An aspartate sits among valines on a strand of the target, a charge in the middle of an otherwise greasy patch. The target is a lipocalin-like domain-containing protein from Rhodobacterales, and an 80-residue minibinder was modeled against this patch and the target's C-terminal tail. All structures and binding effects here were computed, and none has been tested by experiment.

Target sequence: MAIRSGGTDQPTAGSLTGSWTGRYDYANPADGEPVAFDAVLTQTGPTLRGETVETNTFCDSAGDTLMAVLSGTRRGGSVRFLKTYTDFDTNSRPTYEGEVNATATRITGRWYFPDAPHVHGTFLMARTRSAAVRRPAEAAAVIDA

Starting binder: MEIRADIKNKEDLEALLDEIKSVAEELDKKGEAAIIRVVITFRGKEKKIPLLQSAEQGLVVYKLGRKILFRLRKEVEKLQ

Co-folded model of the target and the binder:
Amino acid sequence: MAIRSGGTDQPTAGSLTGSWTGRYDYANPADGEPVAFDAVLTQTGPTLRGETVETNTFCDSAGDTLMAVLSGTRRGGSVRFLKTYTDFDTNSRPTYEGEVNATATRITGRWYFPDAPHVHGTFLMARTRSAAVRRPAEAAAVIDA
Amino acid sequence: MEIRADIKNKEDLEALLDEIKSVAEELDKKGEAAIIRVVITFRGKEKKIPLLQSAEQGLVVYKLGRKILFRLRKEVEKLQ
Repeated sequence: MAIRSGGTDQPTAGSLTGSWTGRYDYANPADGEPVAFDAVLTQTGPTLRGETVETNTFCDSAGDTLMAVLSGTRRGGSVRFLKTYTDFDTNSRPTYEGEVNATATRITGRWYFPDAPHVHGTFLMARTRSAAVRRPAEAAAVIDA
Repeated sequence: MEIRADIKNKEDLEALLDEIKSVAEELDKKGEAAIIRVVITFRGKEKKIPLLQSAEQGLVVYKLGRKILFRLRKEVEKLQ
């Protein structure tokens, strides 16, 4: 164990598993307004999977929310994942590339469509906190009522 | 994960709500978070309601989902 001197500083430590809130933006504002989303991530070694729920801002045939699955990888402080919406049929899937902060509490980066790279933007994600920081969910425990 | 229910009466709705609470409690015991896809069939029409369960927020029902469940409850009460 003593062969490594950095036992006091471990950059990019910590699993990304857990709940997250985020937002993505369009580089061209004519393409859309920023969109908030919730995510649940599961990291198994280098494999990163997840699911998201976001406000529906673009799919006329779906309800007020859209769901997607995430599939990708983490290498140290870098992540790359593909986002696939499950509410409608599409062959276009944005790629997300980002960097994880040292405490694994924030992910920031960019997204783009590989087949249509002029459609792109930025995103950020942060660990979900108590209800005061939730944006895409206007939560109430209606099921209990 | 996914929960499916065909709702024909009030009892079916109550069973669905109980199942959702049970799944949320199991996730909470494990310290796990999940998005739960609830797929409801009522009178031949299908609706999907995403829910989020996490330790930080508990069980979150999004705005459209809350409206769907509220309206469904009122509709099944008319059948009784």

## Variant 1: positions 21, 37 and 63

Binding was examined for Lys21Phe + Arg37Gly + Lys63His, and the prediction was a loss relative to the parent sequence, here the starting binder. Binder Lys21 had packed against target Ile143 and Arg37 against target Met67, while Lys63 grazed target Glu138. The variant could not be placed reliably. Glycine removes a packing side chain and may loosen its strand, but no edit was isolated.

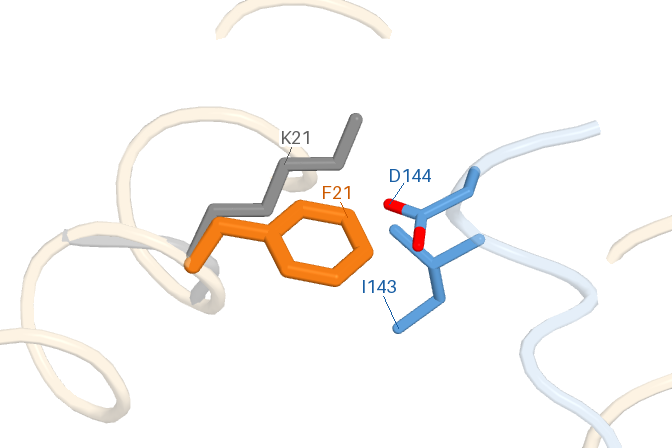
Lys21Phe overlaid on the parent pose near target Ile143 and Asp144, with the old side chain gray, the new one orange and target residues blue. In every panel, a dashed line is a polar contact in that particular model; a bond that most other predictions lack is treated as absent in the text.

## Variant 2: position 60

Val60Leu was modeled next, and it appeared to impair binding. The valine, on the binder's fourth strand, had only brushed target Ala137 and Ala139. Leucine gave no dependable pose, which such light contacts do not explain.

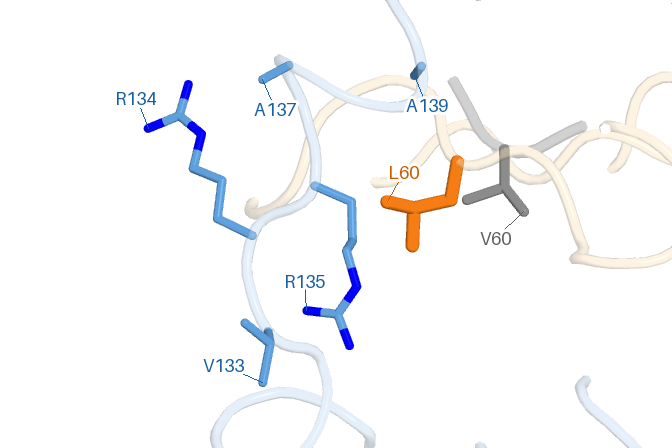
Val60Leu near target Arg135, Ala137 and Ala139.

## Variant 3: position 57

For Gln57Asp, the model returned impaired binding. Binder Gln57 had packed against target Thr128 and Arg134, hydrogen-bonding to the latter. Aspartate might seem a natural partner for arginine, but the complex became uncertain, perhaps because the shorter side chain could not reach.

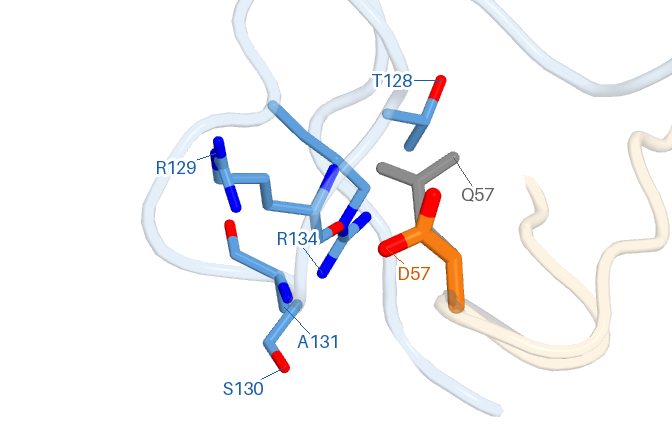
Gln57Asp overlaid on the parent pose near target Thr128 and Arg134.

## Variant 4: positions 21, 57 and 62

With Lys21Tyr + Gln57Asp + Tyr62Leu in place, predicted binding was weaker than for the parent sequence. Binder Tyr62 had hydrogen-bonded to target Asp38, the strand aspartate, while lying against target Val53 and Pro136. No clear arrangement emerged. Leucine cannot make that bond, though Gln57Asp had already been unfavorable alone.

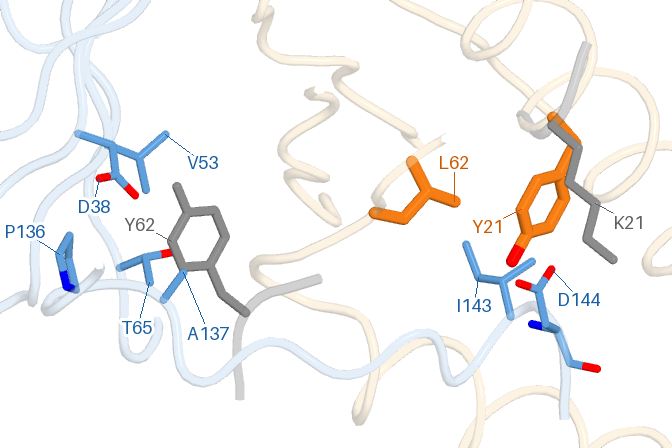
Tyr62Leu and Lys21Tyr overlaid on the parent pose near target Asp38, Val53 and Ile143.

## Variant 5: positions 33, 66 and 73

Given Ala33Ile + Arg66Ala + Arg73Met, the binder was expected to bind worse. Its Ala33 had rested on target Val40, while on its second helix Arg66 met target Val142 and Arg73 skimmed target Ala145. Without a trustworthy pose, crowding in the loop could not be distinguished from lost packing along the helix.

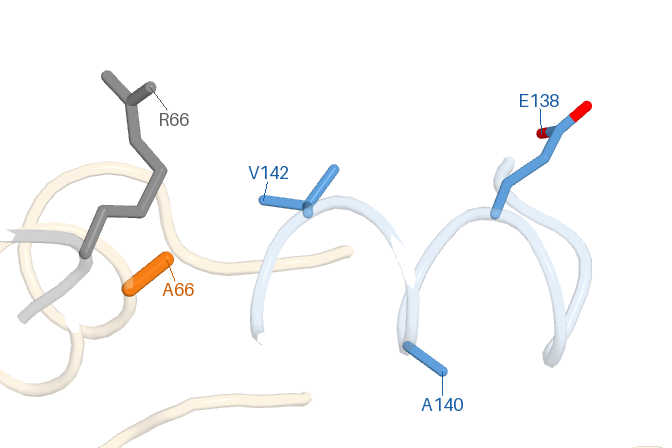
Arg66Ala near target Glu138, Ala140 and Val142.

## Variant 6: position 56

For Glu56Asn, the computed result was a loss of binding relative to the parent sequence. This binder loop glutamate had hydrogen-bonded to target Ser19 and packed against target Thr128 and Arg129. The new contacts were unresolved, but asparagine may be too short to preserve that packing.

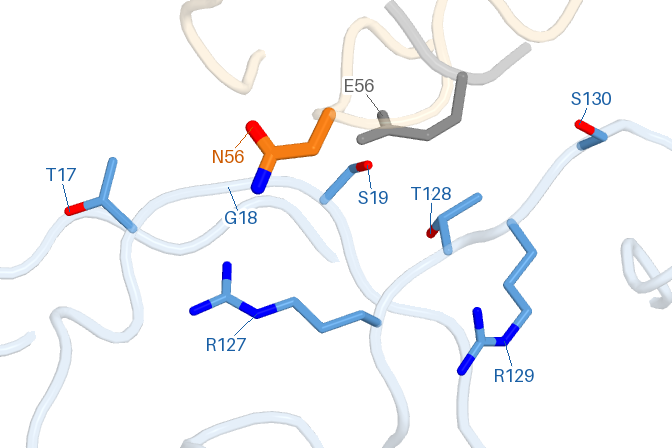
Glu56Asn overlaid on the parent pose near target Ser19, Thr128 and Arg129.

## Variant 7: positions 56, 61 and 73

Modeling Glu56Ala + Val61His + Arg73Val suggested impaired binding. Besides trimming the glutamate, these edits put a polar ring where binder Val61 had met target Ile143. Either could have cost packing, but the binder's placement was too doubtful to tell.

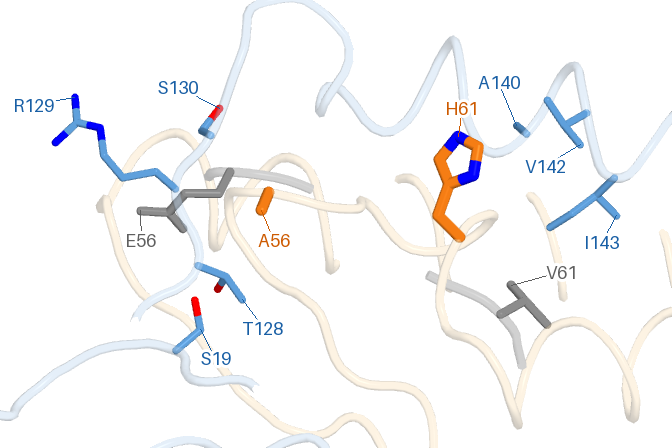
Glu56Ala and Val61His near target Ser19, Thr128 and Ile143.

## Variant 8: positions 35, 60 and 61

The prediction for Ile35Leu + Val60Tyr + Val61Tyr was impaired binding. Binder Ile35 had nestled among target Val40, Glu51, Thr52 and Val53, and both binder valines lay by the tail. No convincing complex formed in the model. All three edits removed beta-branched side chains, so shape or backbone preference may have mattered.

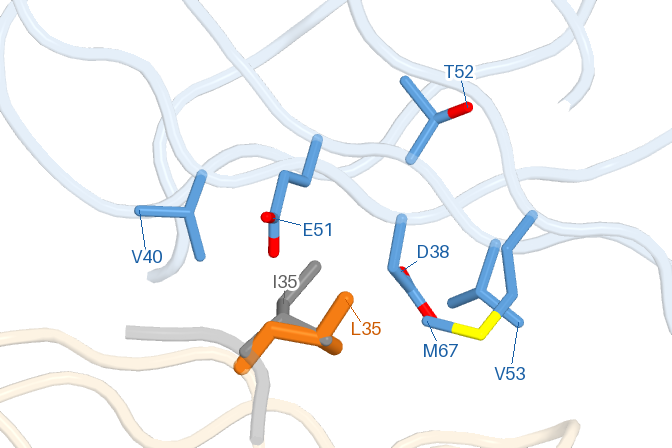
Ile35Leu near target Val40, Glu51, Thr52 and Val53.

## Variant 9: position 33

With Ala33Arg, modeled binding was weaker than for the parent sequence. The binder's alanine had sat against target Val40, and arginine yielded no settled pose. Together with the earlier isoleucine variant, this suggested limited room there.

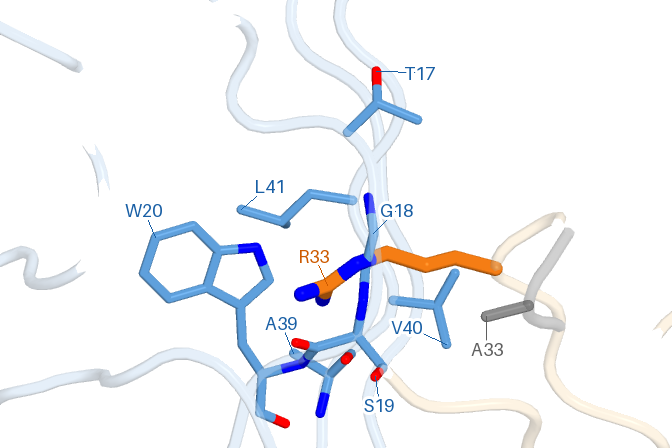
Ala33Arg overlaid on the parent pose near target Ser19 and Val40.

## Variant 10: positions 50, 52 and 64

A binder carrying Pro50Met + Leu52Asn + Leu64His was predicted to bind worse. Its Pro50 had covered target Val53 and Met67, Leu52 target Asp38, and Leu64 target Gly63 and Asp64. The new residues could not be located with confidence. Disturbed packing on the target's strands is plausible, but the edits were not separated.

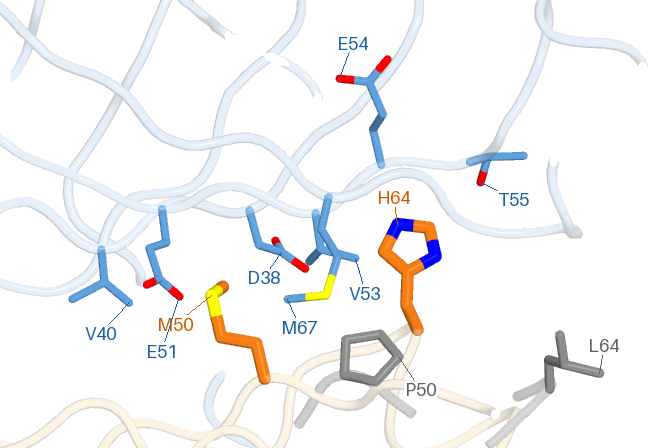
Pro50Met and Leu64His with target Val53 and Met67.

## Variant 11: position 64

Binding was examined for Leu64Asn, and the prediction was a large gain over the parent sequence. Leucine, on the binder's second helix, had packed against target Gly63 and Asp64, whereas asparagine kept only the Asp64 contact. A small polar amide may suit this acidic loop better, although no new hydrogen bond accounted for the size of the gain. Binder Glu56 even lost its bond to target Ser19. This variant became the parent sequence.

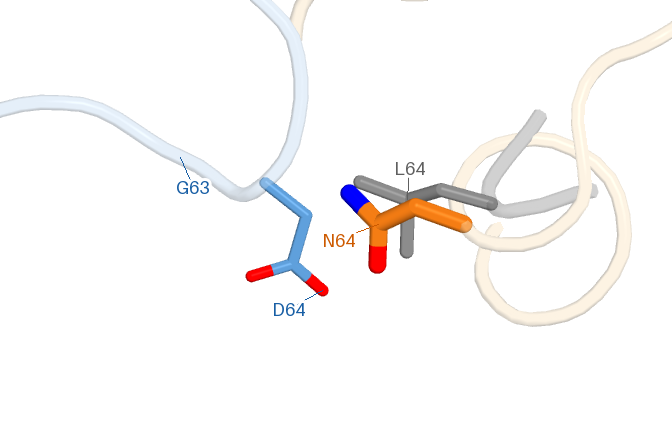
Leu64Asn near target Gly63 and Asp64.

## Variant 12: position 60

Val60Glu, when modeled, appeared to impair binding severely. Binder Val60 now made only glancing contact with target Arg135, and glutamate left the pose undetermined. Repulsion from target Asp38 is one possible reason.

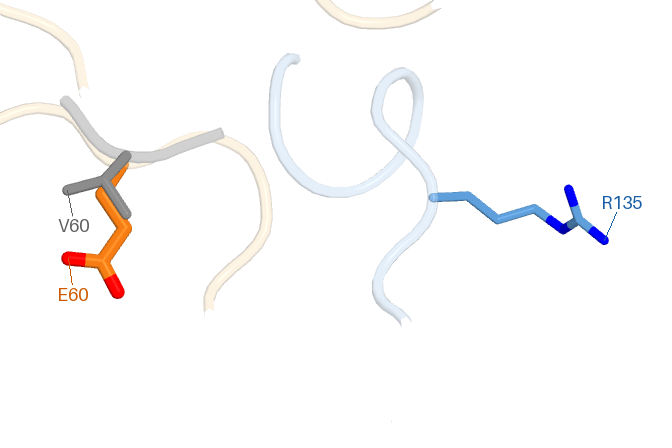
Val60Glu near target Arg135.

## Variant 13: position 59

For Leu59Phe, the model returned impaired binding. Binder Leu59 had held no consistent contact, whereas phenylalanine packed against target Ala139 and Ile143. However, the binder shifted, and its Arg37 lost a hydrogen bond to target Thr86. The local packing may have come at the expense of the wider fit.

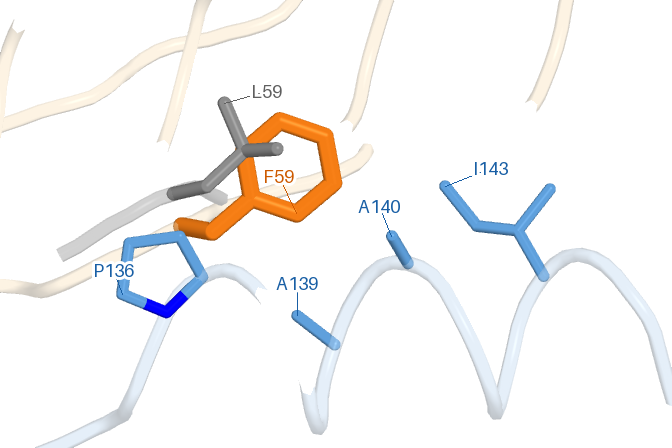
Leu59Phe near target Ala139 and Ile143.

## Variant 14: positions 13, 55 and 60

With Leu13Phe + Ala55Pro + Val60Lys in place, predicted binding was far stronger than for the parent sequence. Binder positions 13 and 55 had lacked steady contacts. Now Phe13 brushed target Ile143, and the Pro55 backbone hydrogen-bonded to target Arg134. Lys60 exchanged valine's light touch on target Arg135 for a salt bridge with target Asp38. The pose moved, and binder Asp28 gained a salt bridge with target Arg134.

Charge pairing and a stiffer loop could both have helped, but no edit can take sole credit. All three were carried forward into the parent sequence.

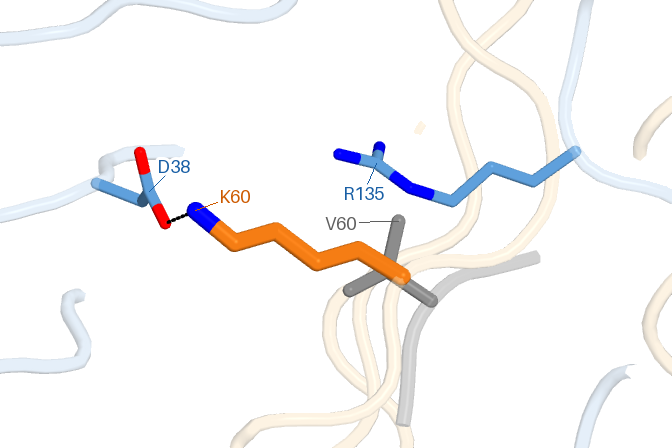
Val60Lys near target Asp38 and Arg135.

## Variant 15: position 24

Given Ala24Leu, the binder was expected to bind about as well as before. On its first helix, leucine turned a marginal contact with target Ala137 into packing. Binder Met1 also gained a backbone hydrogen bond to target Glu51, and binder Ile35 reached target Ala39. These additions brought no evident benefit, and the edit was not kept.

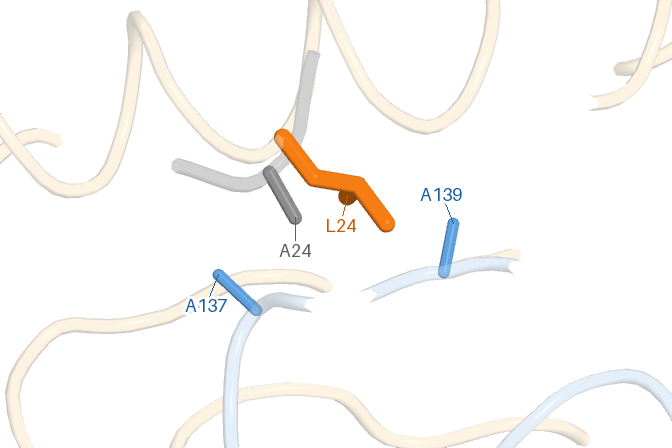
Ala24Leu near target Ala137 and Ala139.

## Variant 16: position 62

For Tyr62Ala, the computed result was a large loss of binding relative to the parent sequence. The binder's tyrosine had hydrogen-bonded to target Asp38 and packed against target Val53. Alanine offers neither hydroxyl nor ring, which probably explains why no reliable pose remained.

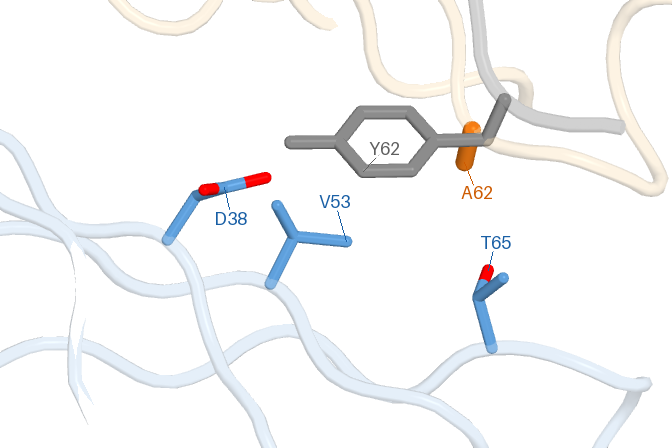
Tyr62Ala near target Asp38, Val53 and Thr65.

## Variant 17: positions 21, 56 and 64

Lys21Leu + Glu56Ala + Asn64Tyr was modeled, and it appeared to impair binding greatly. Binder Lys21 had packed against target Ala137 and Glu138, forming a salt bridge with the latter, while leucine held no stable contact. Binder Ala56 retained packing on target Thr128 and a backbone bond with Ala131, but lost Arg129 and Ser130. Binder Gln57 also lost its bond to the target's Arg129 backbone. Binder Tyr64 touched target Gly63 as well as Asp64, as leucine once had. Any of these changes may have contributed, and none was kept.

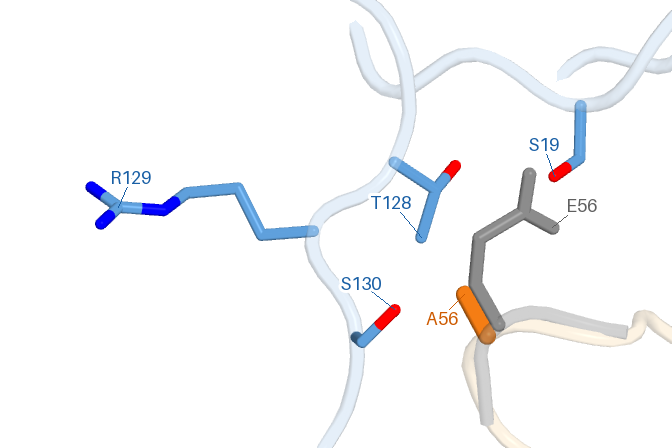
Glu56Ala near target Thr128, Arg129 and Ser130.

## The resulting design

The best design was variant 14, carrying Leu13Phe + Ala55Pro + Val60Lys + Leu64Asn. It was predicted to bind far better than the start, with a confidently modeled interface.

Final binder: MEIRADIKNKEDFEALLDEIKSVAEELDKKGEAAIIRVVITFRGKEKKIPLLQSPEQGLKVYKNGRKILFRLRKEVEKLQ

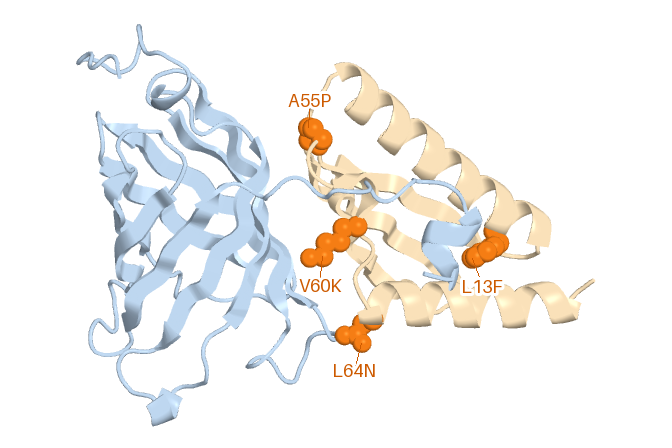
The final complex, with the target pale blue, the binder pale orange and side chains that differ from the start as orange spheres.

## What this target wants

The predictions favored a binder that meets target Asp38 with both a lysine at position 60 and a tyrosine at 62. The tyrosine's importance was isolated, while the lysine arrived with other edits. Around them, binder Ala33, Ile35 and Pro50 covered target Val40, Val53 and Met67 with compact nonpolar side chains. At binder position 64, facing the target's acidic loop, small polar asparagine was preferred.

Along the tail, the favored design used Glu56 and Gln57 for packing and hydrogen bonds, and the backbones of Pro55 and Leu59 for further bonds. Its Lys21 and Asp28 paired with target Glu138 and Arg134, respectively.

The predictions argued against shortening binder residues 56, 57 or 62, placing glutamate or leucine at 60, and adding bulk at 33 or 59. Extra contacts alone did not ensure better predicted binding.